# Design review of an antibody Fv against a dihydroneopterin aldolase/epimerase domain

The binder covered a largely helical surface of the dihydroneopterin aldolase/epimerase domain-containing protein from Oxalobacteraceae, where an aromatic patch lay among charged side chains. Structures and changes in binding all came from a prediction model, and nothing was measured in the lab.

Target sequence: MDTRVISWTIEVADINTQLRVGIWDHEREFQPIRINLSLRAIAPAFPDTIEDCLNYQPICRWITEEWPKQPHTPLLETKMRELMTFVFNFDARVEWVDLAISKPTAISEAYGVGIRMALSRADFEVAFRQSVVAPSVVRHLNNAVLSL

Starting design: VH: QVQLQQSDAELVKPGASVKISCKASGYLSTYSNTHWVKQKPEQGLEWIGYILPLIGKTKYNEKFKGKATLTADKSSSTAYMQLNSLTSEDSAVYFCKMSLVDYWGQGTTLTVSS VL: DIVMTQSQKFMSTSLGNRVSVTCKASQNVRTRLAWFQQKPGQSPKTLIYSATNRFSGVPDRFTGSGSGTDFTLTINNVQSEDLAEYFCQQSFSYPLTFGGGTKLEIK

This is the structural model for those sequences.
């Protein structure tokens, strides 16, 4: 008898890390980066074991301990691509990811500057298999402004 | 852009072990799973498992647990599959495949012969 | 395990014709289905991903359709280079599974 499956939402709010990212010379050094991650994964409606559930701890540990070791990149969009790729390839049960990456200290006149992207698995595969990325979206952390 | 290069064909005796390599190159290759697939002429394609090199996460088809061991070396962008206790049933072509860009390696032919 | 069934092991056709290769999943896989082409002596190549999307460089005479349990790869205007075996694969649930393959012969 097949167990019914549904999508569970996992929320990981305000992960703090440090990355070398940006076009300015001082951004070749580490800067604070804030991550907000929401994902949906297929799981049984009534899981019986830990293996039935997606374990998000390795994702969080990688974001804080290993991702900072990656080389500098000029664009936040490159970091977005790296993390989206990692999360979707972490487990085939991941169906959808909403990911925000911000530089809380990059612009003194703002509370933070960053980008946000949400992708279904189908859209992720189109965007990355065809080397096409959805247009960049810029958001401010308070009263976000979408620009493009 | 992304290329997968597998190790050369192997001729081995029953009971031996073999380790097949798959070297990936190109941007984002380390962020993708490396899948392994077995092909026998009359049995089609069978998924063996994958490894995510960034964190060493593996997933195996239950049919291949104990037969196959997947490992990776992040620094060289190389994934490995070790096959143990070889029998004639293990004779096949083995492919690696990168899930992100969906490229296949050229295949490694394994022949187990007495 | 999700069983992927390609009921026709062999198909024969003539140049210029239209052929349809079918694939049935034993349970709902939504659109998490790919089609591969394997020519004799070669590695598989991806034709279709996510049930309907052509992979880069695949001619537009190849189209994928279906969702859920019933999927079709259609080859319009069959060319001599389309002599190959065609496989479906689901990526909805572990273990990932392939169809048994359909060999296309061209008269």
């Amino acid at each position: 008898m097949d167990t019914r499956v549904i999508s569970w939402t996992i929320e990981v709010a305000d992960i703090n890390t440090q990355l070398r990212v940006g076009i300015w010379d001082h951004e070749r050094e580490f800067q604070p980066i804030r991550i907000n991650l929401s994902l949906r994964a297929i799981a049984p409606a009534f899981p019986d074991t830990i293996e039935d559930c997606l374990n998000y701890q390795p994702i969080c540990r990688w974001i804080t301990e290993e991702w900072p070791k990656q080389p500098h990149t000029p664009l936040l969009e490159t970091k977005m691509r790296e993390l989206m790729t990692f999360v979707f390839n972490f487990d085939a049960r991941v169906e959808w990811v909403d990911l925000a990456i911000s530089k809380p200290t990059a612009i003194s006149e703002a509370y933070g500057v960053g980008i946000r992207m949400a992708l279904s698995r189908a859209d992720f595969e189109v965007a990355f298999r065809q080397s096409v990325v959805a247009p960049s979206v810029v958001r401010h952390l308070n009263n976000a402004v979408l620009s493009l | 852009q992304v290329q997968l290069q597998q190790s050369d064909a192997e001729l081995v005796k029953p009971g031996a072990s073999v380790k097949i390599s798959c070297k990936a190159s190109g941007y984002l290759s380390t962020y993708s799973n490396t899948h392994w697939v077995k092909q026998k002429p009359e049995q089609g394609l069978e998924w063996i498992g994958y490894i995510l090199p960034l964190i060493g996460k593996t997933k195996y088809n239950e049919k291949f647990k104990g037969k196959a061991t997947l490992t990776a070396d992040k620094s060289s962008s190389t994934a490995y599959m070790q096959l143990n206790s070889l029998t004639s049933e293990d004779s096949a072509v083995y492919f690696c495949k990168m899930s992100l860009v969906d490229y296949w390696g050229q295949g490694t032919t394994l022949t187990v012969s007495s | 395990d999700i069983v992927m069934t390609q009921s026709q092991k062999f198909m024969s056709t003539s140049l210029g014709n239209r052929v349809s290769v079918t694939c049935k999943a034993s349970q709902n896989v939504r659109t998490r289905l790919a089609w591969f082409q394997q020519k004799p002596g070669q590695s598989p190549k991806t034709l279709i991903y996510s049930a309907t999307n052509r992979f880069s460089g695949v001619p537009d005479r190849f189209t994928g359709s279906g969702s859920g349990t019933d999927f079709t790869l259609t080859i319009n205007n069959v060319q001599s280079e389309d002599l190959a075996e065609y496989f479906c694969q689901q990526s909805f649930s572990y273990p990932l599974t392939f169809g048994g393959g359909t060999k296309l012969e061209i008269k």

Binder residues carry the prefix H: for the heavy chain or L: for the light chain, and target residues have none. Numbering is sequential along each chain.

At the start, the first two heavy-chain loops lay over W62, F86, N89 and F90, while the third reached F124 and R129. The light chain met I42, A92, E95, R121 and the stretch from E125 to R129. Each variant was made from the working design, the best so far, and compared with it.

Variant 1. L:R30H replaced a CDR-L1 arginine that formed a salt bridge with E95. The edit was predicted to yield a looser binder than the working design and was dropped. The model could not place this variant with confidence. Histidine is shorter and mostly neutral, so it may have been unable to keep the salt bridge or offer anything in exchange.

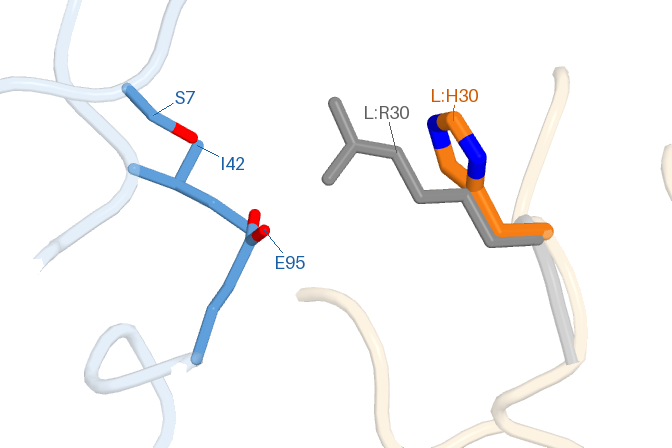
L:R30H laid onto the earlier design's pose near S7, I42 and E95, with the old side chain gray, the new one orange and target residues blue. Only one of the repeated predictions is pictured each time, with dashes for its possible hydrogen bonds; the text counts only contacts that most of the models share.

Variant 2. L:Q27Y changed a CDR-L1 glutamine that had no consistent contact with the target. The result was a comparable predicted hit, and the working design stood. The tyrosine only grazed D2, T3 and V5, while H:L28 lost its packing on E82. A ring at this edge probably buried too little surface to matter.

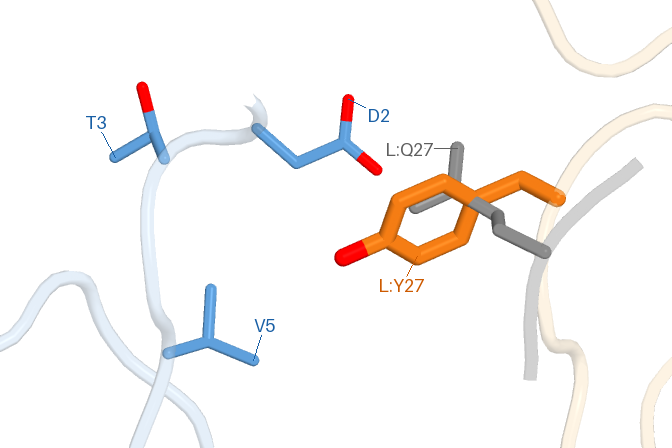
L:Q27Y beside D2, T3 and V5.

Variant 3. H:L52E replaced a CDR-H2 leucine that packed on F86 and N89. By the model's reckoning, this was a much weaker binder, and it was discarded. No reliable pose emerged. A carboxylate against F86 would have to shed water with no positive partner to compensate, a likely reason for the loss.

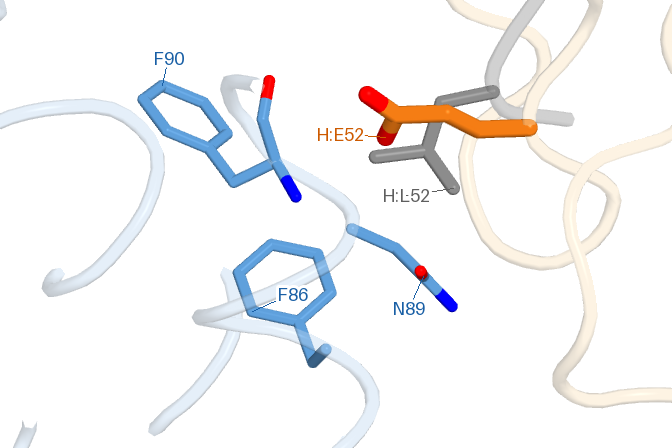
H:L52E with F86, N89 and F90.

Variant 4. H:Y50M changed a CDR-H2 tyrosine that only brushed F90 and D91. In the prediction, the variant seemed to bind far less strongly, and the tyrosine stayed. The complex could not be modelled confidently. Such light contacts did not explain so large a loss, though the ring may have supported the neighbouring loops in a way that flexible methionine could not.

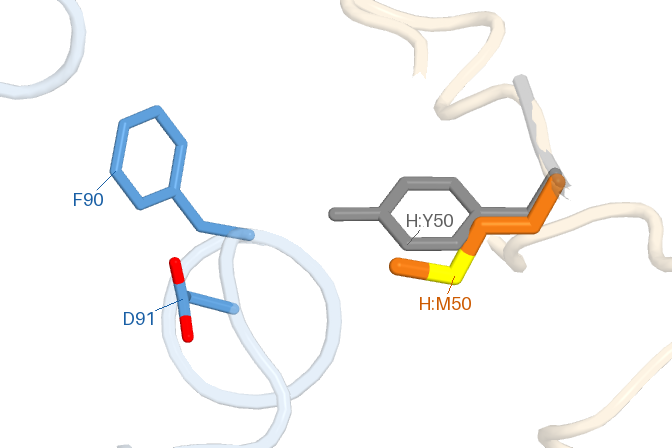
H:Y50M laid onto the earlier design's pose near F90 and D91.

Variant 5. H:S32N lengthened a CDR-H1 serine that lightly touched N89. The edit yielded a much tighter predicted binder, which became the working design. The asparagine itself only skimmed T85 and N89. However, H:N33 gained a backbone hydrogen bond to N89 and H:L100 gained one to R129, while H:Y31 lost its hydrogen bond to E82. The benefit was probably indirect, with the loops settling into better positions for backbone bonding.

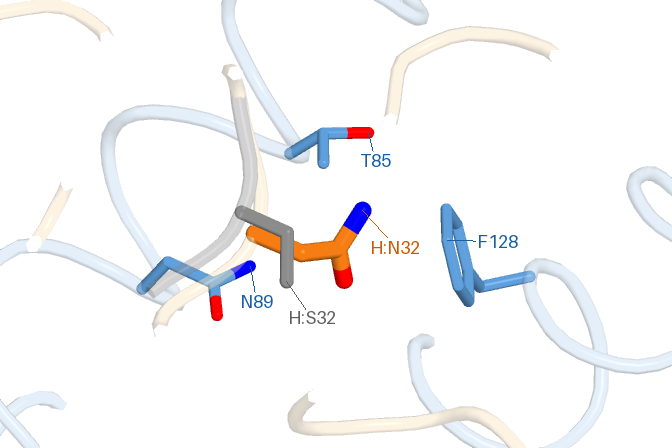
H:S32N with T85, N89 and F128.

Variant 6. L:R32I replaced a CDR-L1 arginine that hydrogen-bonded to the backbone of A92 and packed on R121, despite their like charges. This was a far weaker predicted hit and was not kept. Its placement on the target was uncertain. Isoleucine removed the charge repulsion, but it lacks arginine's reach and cannot donate a side-chain hydrogen bond, which apparently mattered more.

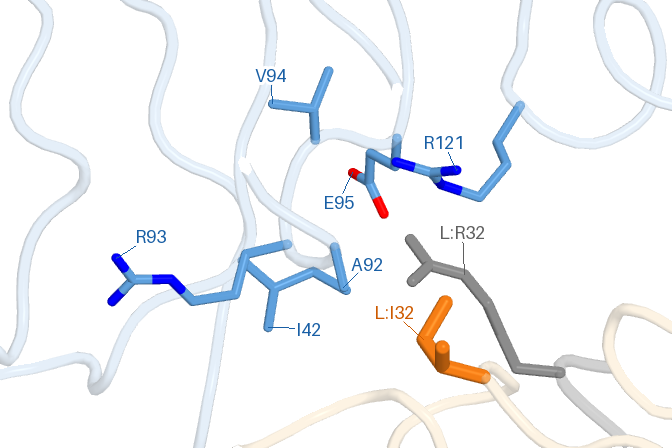
L:R32I with I42, A92, R93, V94, E95 and R121.

Variant 7. H:L52F put an aromatic ring in place of the leucine that rested on F86 and N89. The model reckoned it a weaker binder, so the leucine remained. Phenylalanine kept those contacts and added F90, and H:K57 gained a salt bridge with D91, but H:N33 lost its backbone hydrogen bond to N89. The larger ring may have nudged the neighbouring loop out of place. Together with the glutamate result, this suggested a site suited to a nonpolar side chain of moderate size.

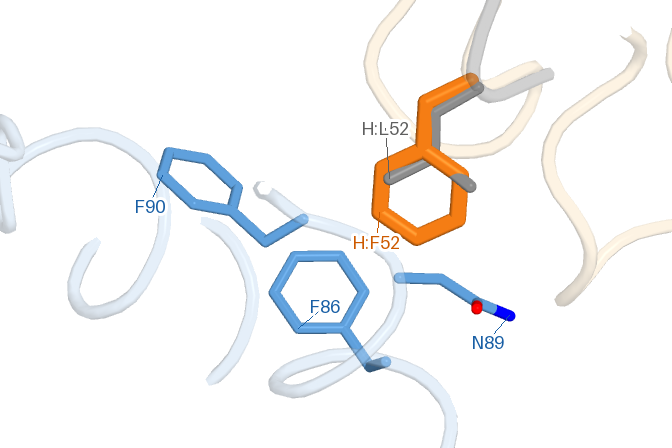
H:L52F against F86, N89 and F90.

Variant 8. H:I55M and L:F92W were made together. The CDR-H2 isoleucine had packed on W62, F86 and F90, and the CDR-L3 phenylalanine on I42. The variant appeared to bind much less strongly in the model, and neither edit was carried forward. No dependable pose was found. Methionine may have fitted the aromatic patch less snugly, or tryptophan may have crowded I42, but the effects could not be separated.

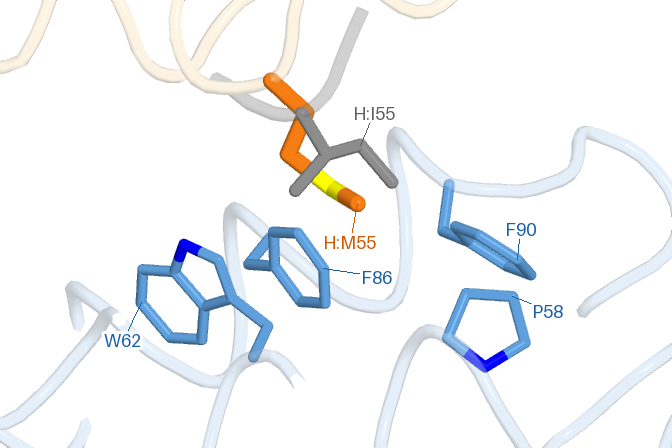
H:I55M with P58, W62, F86 and F90.

Variant 9. H:Y27W and L:Y94W enlarged two tyrosines. The first, in CDR-H1, had packed on R81, and the second, in CDR-L3, had packed on A92 and hydrogen-bonded to its backbone. The pair was predicted to yield a far looser binder and was dropped. The model settled on no trustworthy arrangement. Extra bulk at either site, or loss of the bond to A92, could have been responsible.

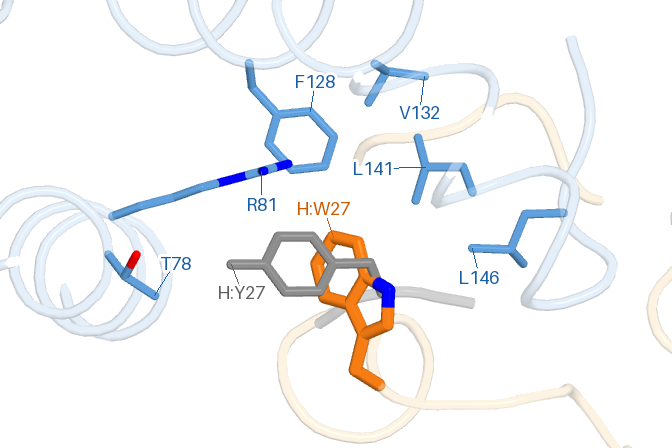
H:Y27W with T78, R81, F128, V132, L141 and L146.

Variant 10. H:Y27F and L:Y49F each removed a hydroxyl. H:Y27 had lain against R81, and the framework residue L:Y49 against E125, V126 and R129. The variant was a weaker computed hit, so both tyrosines stayed. H:F27 only grazed T78 and R81, and L:F49 no longer packed on R129. The backbone bonds from H:N33 to N89 and from H:L100 to R129 disappeared, as did H:L100's packing on F124. Gains by H:Y31 at E82, H:L52 at F90 and H:K57 at D91 evidently did not compensate. One or both hydroxyls may have helped seat the binder on this charged surface.

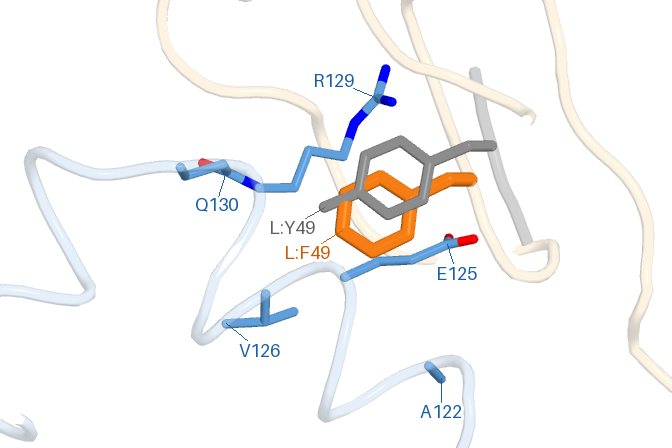
L:Y49F with A122, E125, V126, R129 and Q130.

Variant 11. H:L100F enlarged a CDR-H3 leucine that packed on F124, E125 and F128 and made a backbone hydrogen bond to R129. By the model's estimate, this was a stronger binder, and it became the working design. The phenylalanine kept that packing and also reached F88 and N89, though the bond to R129 was lost. H:N32 now packed on N89 as well. The ring probably filled an aromatic-lined space that leucine had only partly occupied.

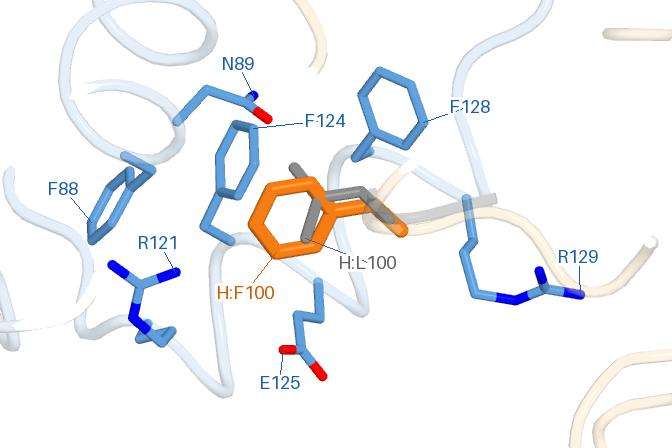
H:L100F among F88, N89, R121, F124, E125, F128 and R129.

Variant 12. H:V101T and L:F55A were combined. The CDR-H3 valine had made glancing contact with F128 and R129, and the CDR-L2 phenylalanine had packed on R129. In the model, the variant seemed to bind more strongly, and both edits entered the working design. H:T101 made a backbone hydrogen bond to R129, while L:A55 had no lasting target contact. R129 also came near the like charge of H:K97. Removing the ring may have let R129 shift toward CDR-H3, or threonine may have adjusted that loop, but neither edit was tested alone.

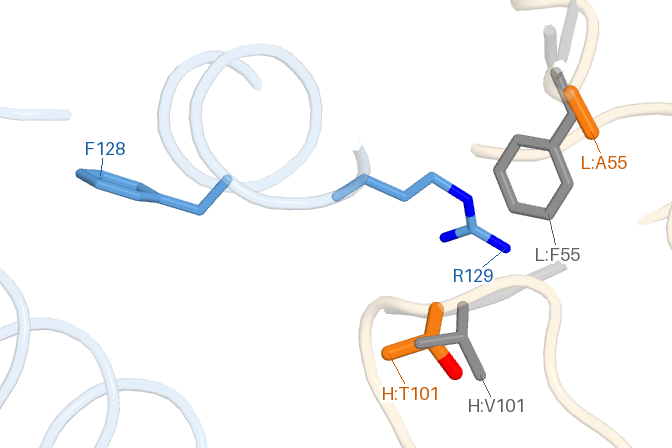
H:V101T and L:F55A with F128 and R129.

Variant 13. L:R30I replaced the CDR-L1 arginine, which by now only brushed R4, I42 and E95. The edit yielded a binder predicted to be equivalent to the working design and was not adopted. Isoleucine packed on V5. Elsewhere, H:Y27 gained packing on R81, H:N32 and H:F100 gained it on F128, and H:N32 lost a hydrogen bond to N89. The salt bridge to E95 was already absent, which may explain why this replacement was tolerated when histidine, in the starting design, was not.

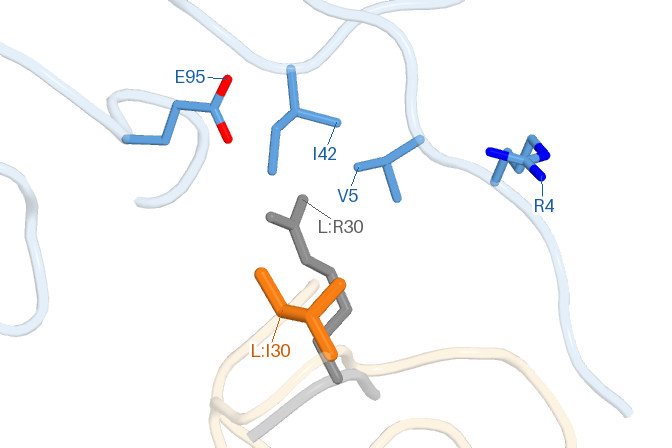
L:R30I near R4, V5, I42 and E95.

Variant 14. H:Y31K replaced a CDR-H1 tyrosine that packed on W62, E82, T85 and F86 and made a backbone hydrogen bond to N89. It was a much weaker predicted hit and was discarded. The model gave no credible placement. Lysine could in principle pair with E82, but its slender, charged side chain was probably a poor substitute for a ring against W62 and F86.

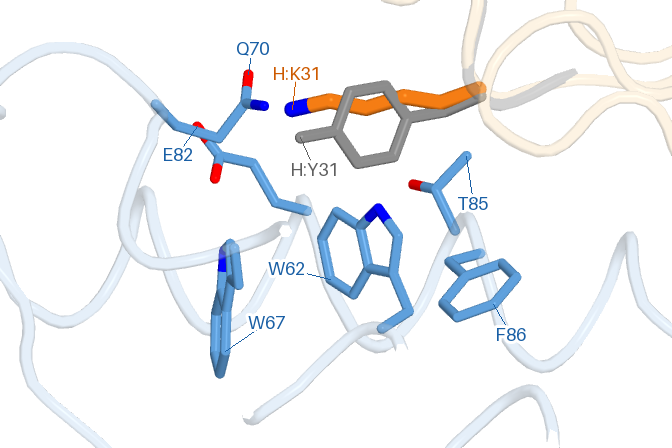
H:Y31K laid onto the earlier design's pose among W62, W67, Q70, E82, T85 and F86.

Variant 15. H:L28Y changed a CDR-H1 leucine that packed on R81 and E82. The model rated it about as good a binder as the working design, which was retained. Tyrosine packed on the same residues. H:Y31 gained a hydrogen bond to E82, H:D102 a backbone-to-backbone bond with Q130, and L:R30 packing on I42, all without a clear benefit. Either side chain seemed able to cover this charged pair.

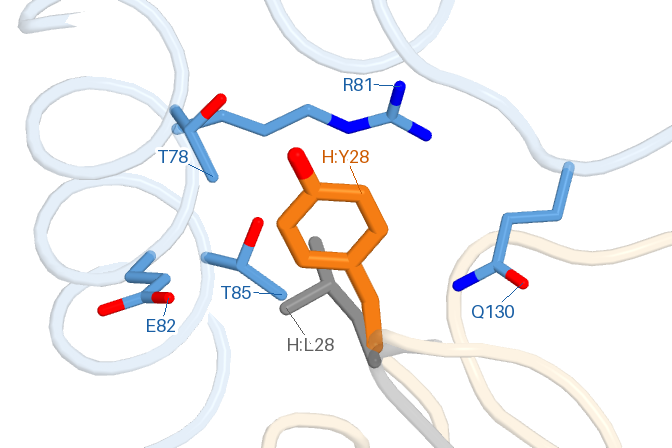
H:L28Y with T78, R81, E82, T85 and Q130.

The best design overall was variant 12, carrying H:S32N, H:L100F, H:V101T and L:F55A. Its interface was modelled with confidence, and its predicted binding was far better than that of the starting design.

Final design: VH: QVQLQQSDAELVKPGASVKISCKASGYLSTYNNTHWVKQKPEQGLEWIGYILPLIGKTKYNEKFKGKATLTADKSSSTAYMQLNSLTSEDSAVYFCKMSFTDYWGQGTTLTVSS VL: DIVMTQSQKFMSTSLGNRVSVTCKASQNVRTRLAWFQQKPGQSPKTLIYSATNRASGVPDRFTGSGSGTDFTLTINNVQSEDLAEYFCQQSFSYPLTFGGGTKLEIK

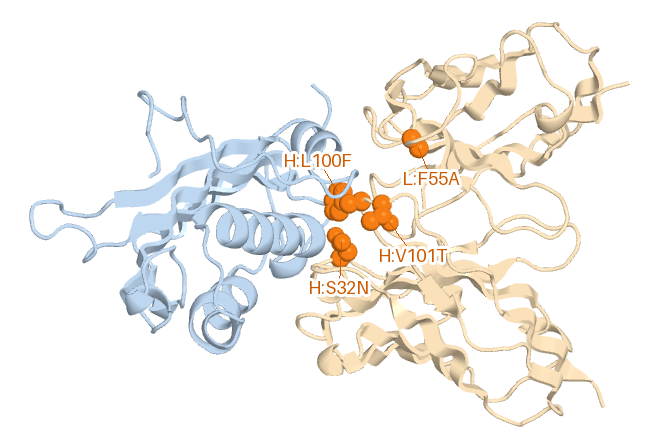
The whole final complex, with the target pale blue, the binder pale orange and side chains that differ from the start as orange spheres.

The predictions favored a binder that covered the target's aromatic residues closely and hydrogen-bonded around N89. The patch of W62, F86 and F90 was served by a ring at H:Y31 and branched aliphatic side chains at H:L52, H:L54 and H:I55, though H:L54 was never varied. The space by F88 and F124 preferred phenylalanine to leucine at H:100. N89 was held by the asparagines H:N32 and H:N33 and by the backbone of H:Y31. A92 called for a long hydrogen-bond donor at L:R32, even beside R121. R129 was met by the H:T101 backbone, the H:D102 carboxylate and the L:Y49 ring, with threonine at H:101 supported only in combination with L:F55A.

The predictions argued against a charge at H:31 or H:52, a larger ring at H:52, isoleucine at L:32, histidine at L:30 and methionine at H:50, however little that tyrosine touched. The paired tryptophan edits, the paired hydroxyl removals and H:I55M with L:F92W were disfavored as combinations. Tyrosine at L:27 or H:28 and isoleucine at L:30 were tolerated but brought no predicted gain.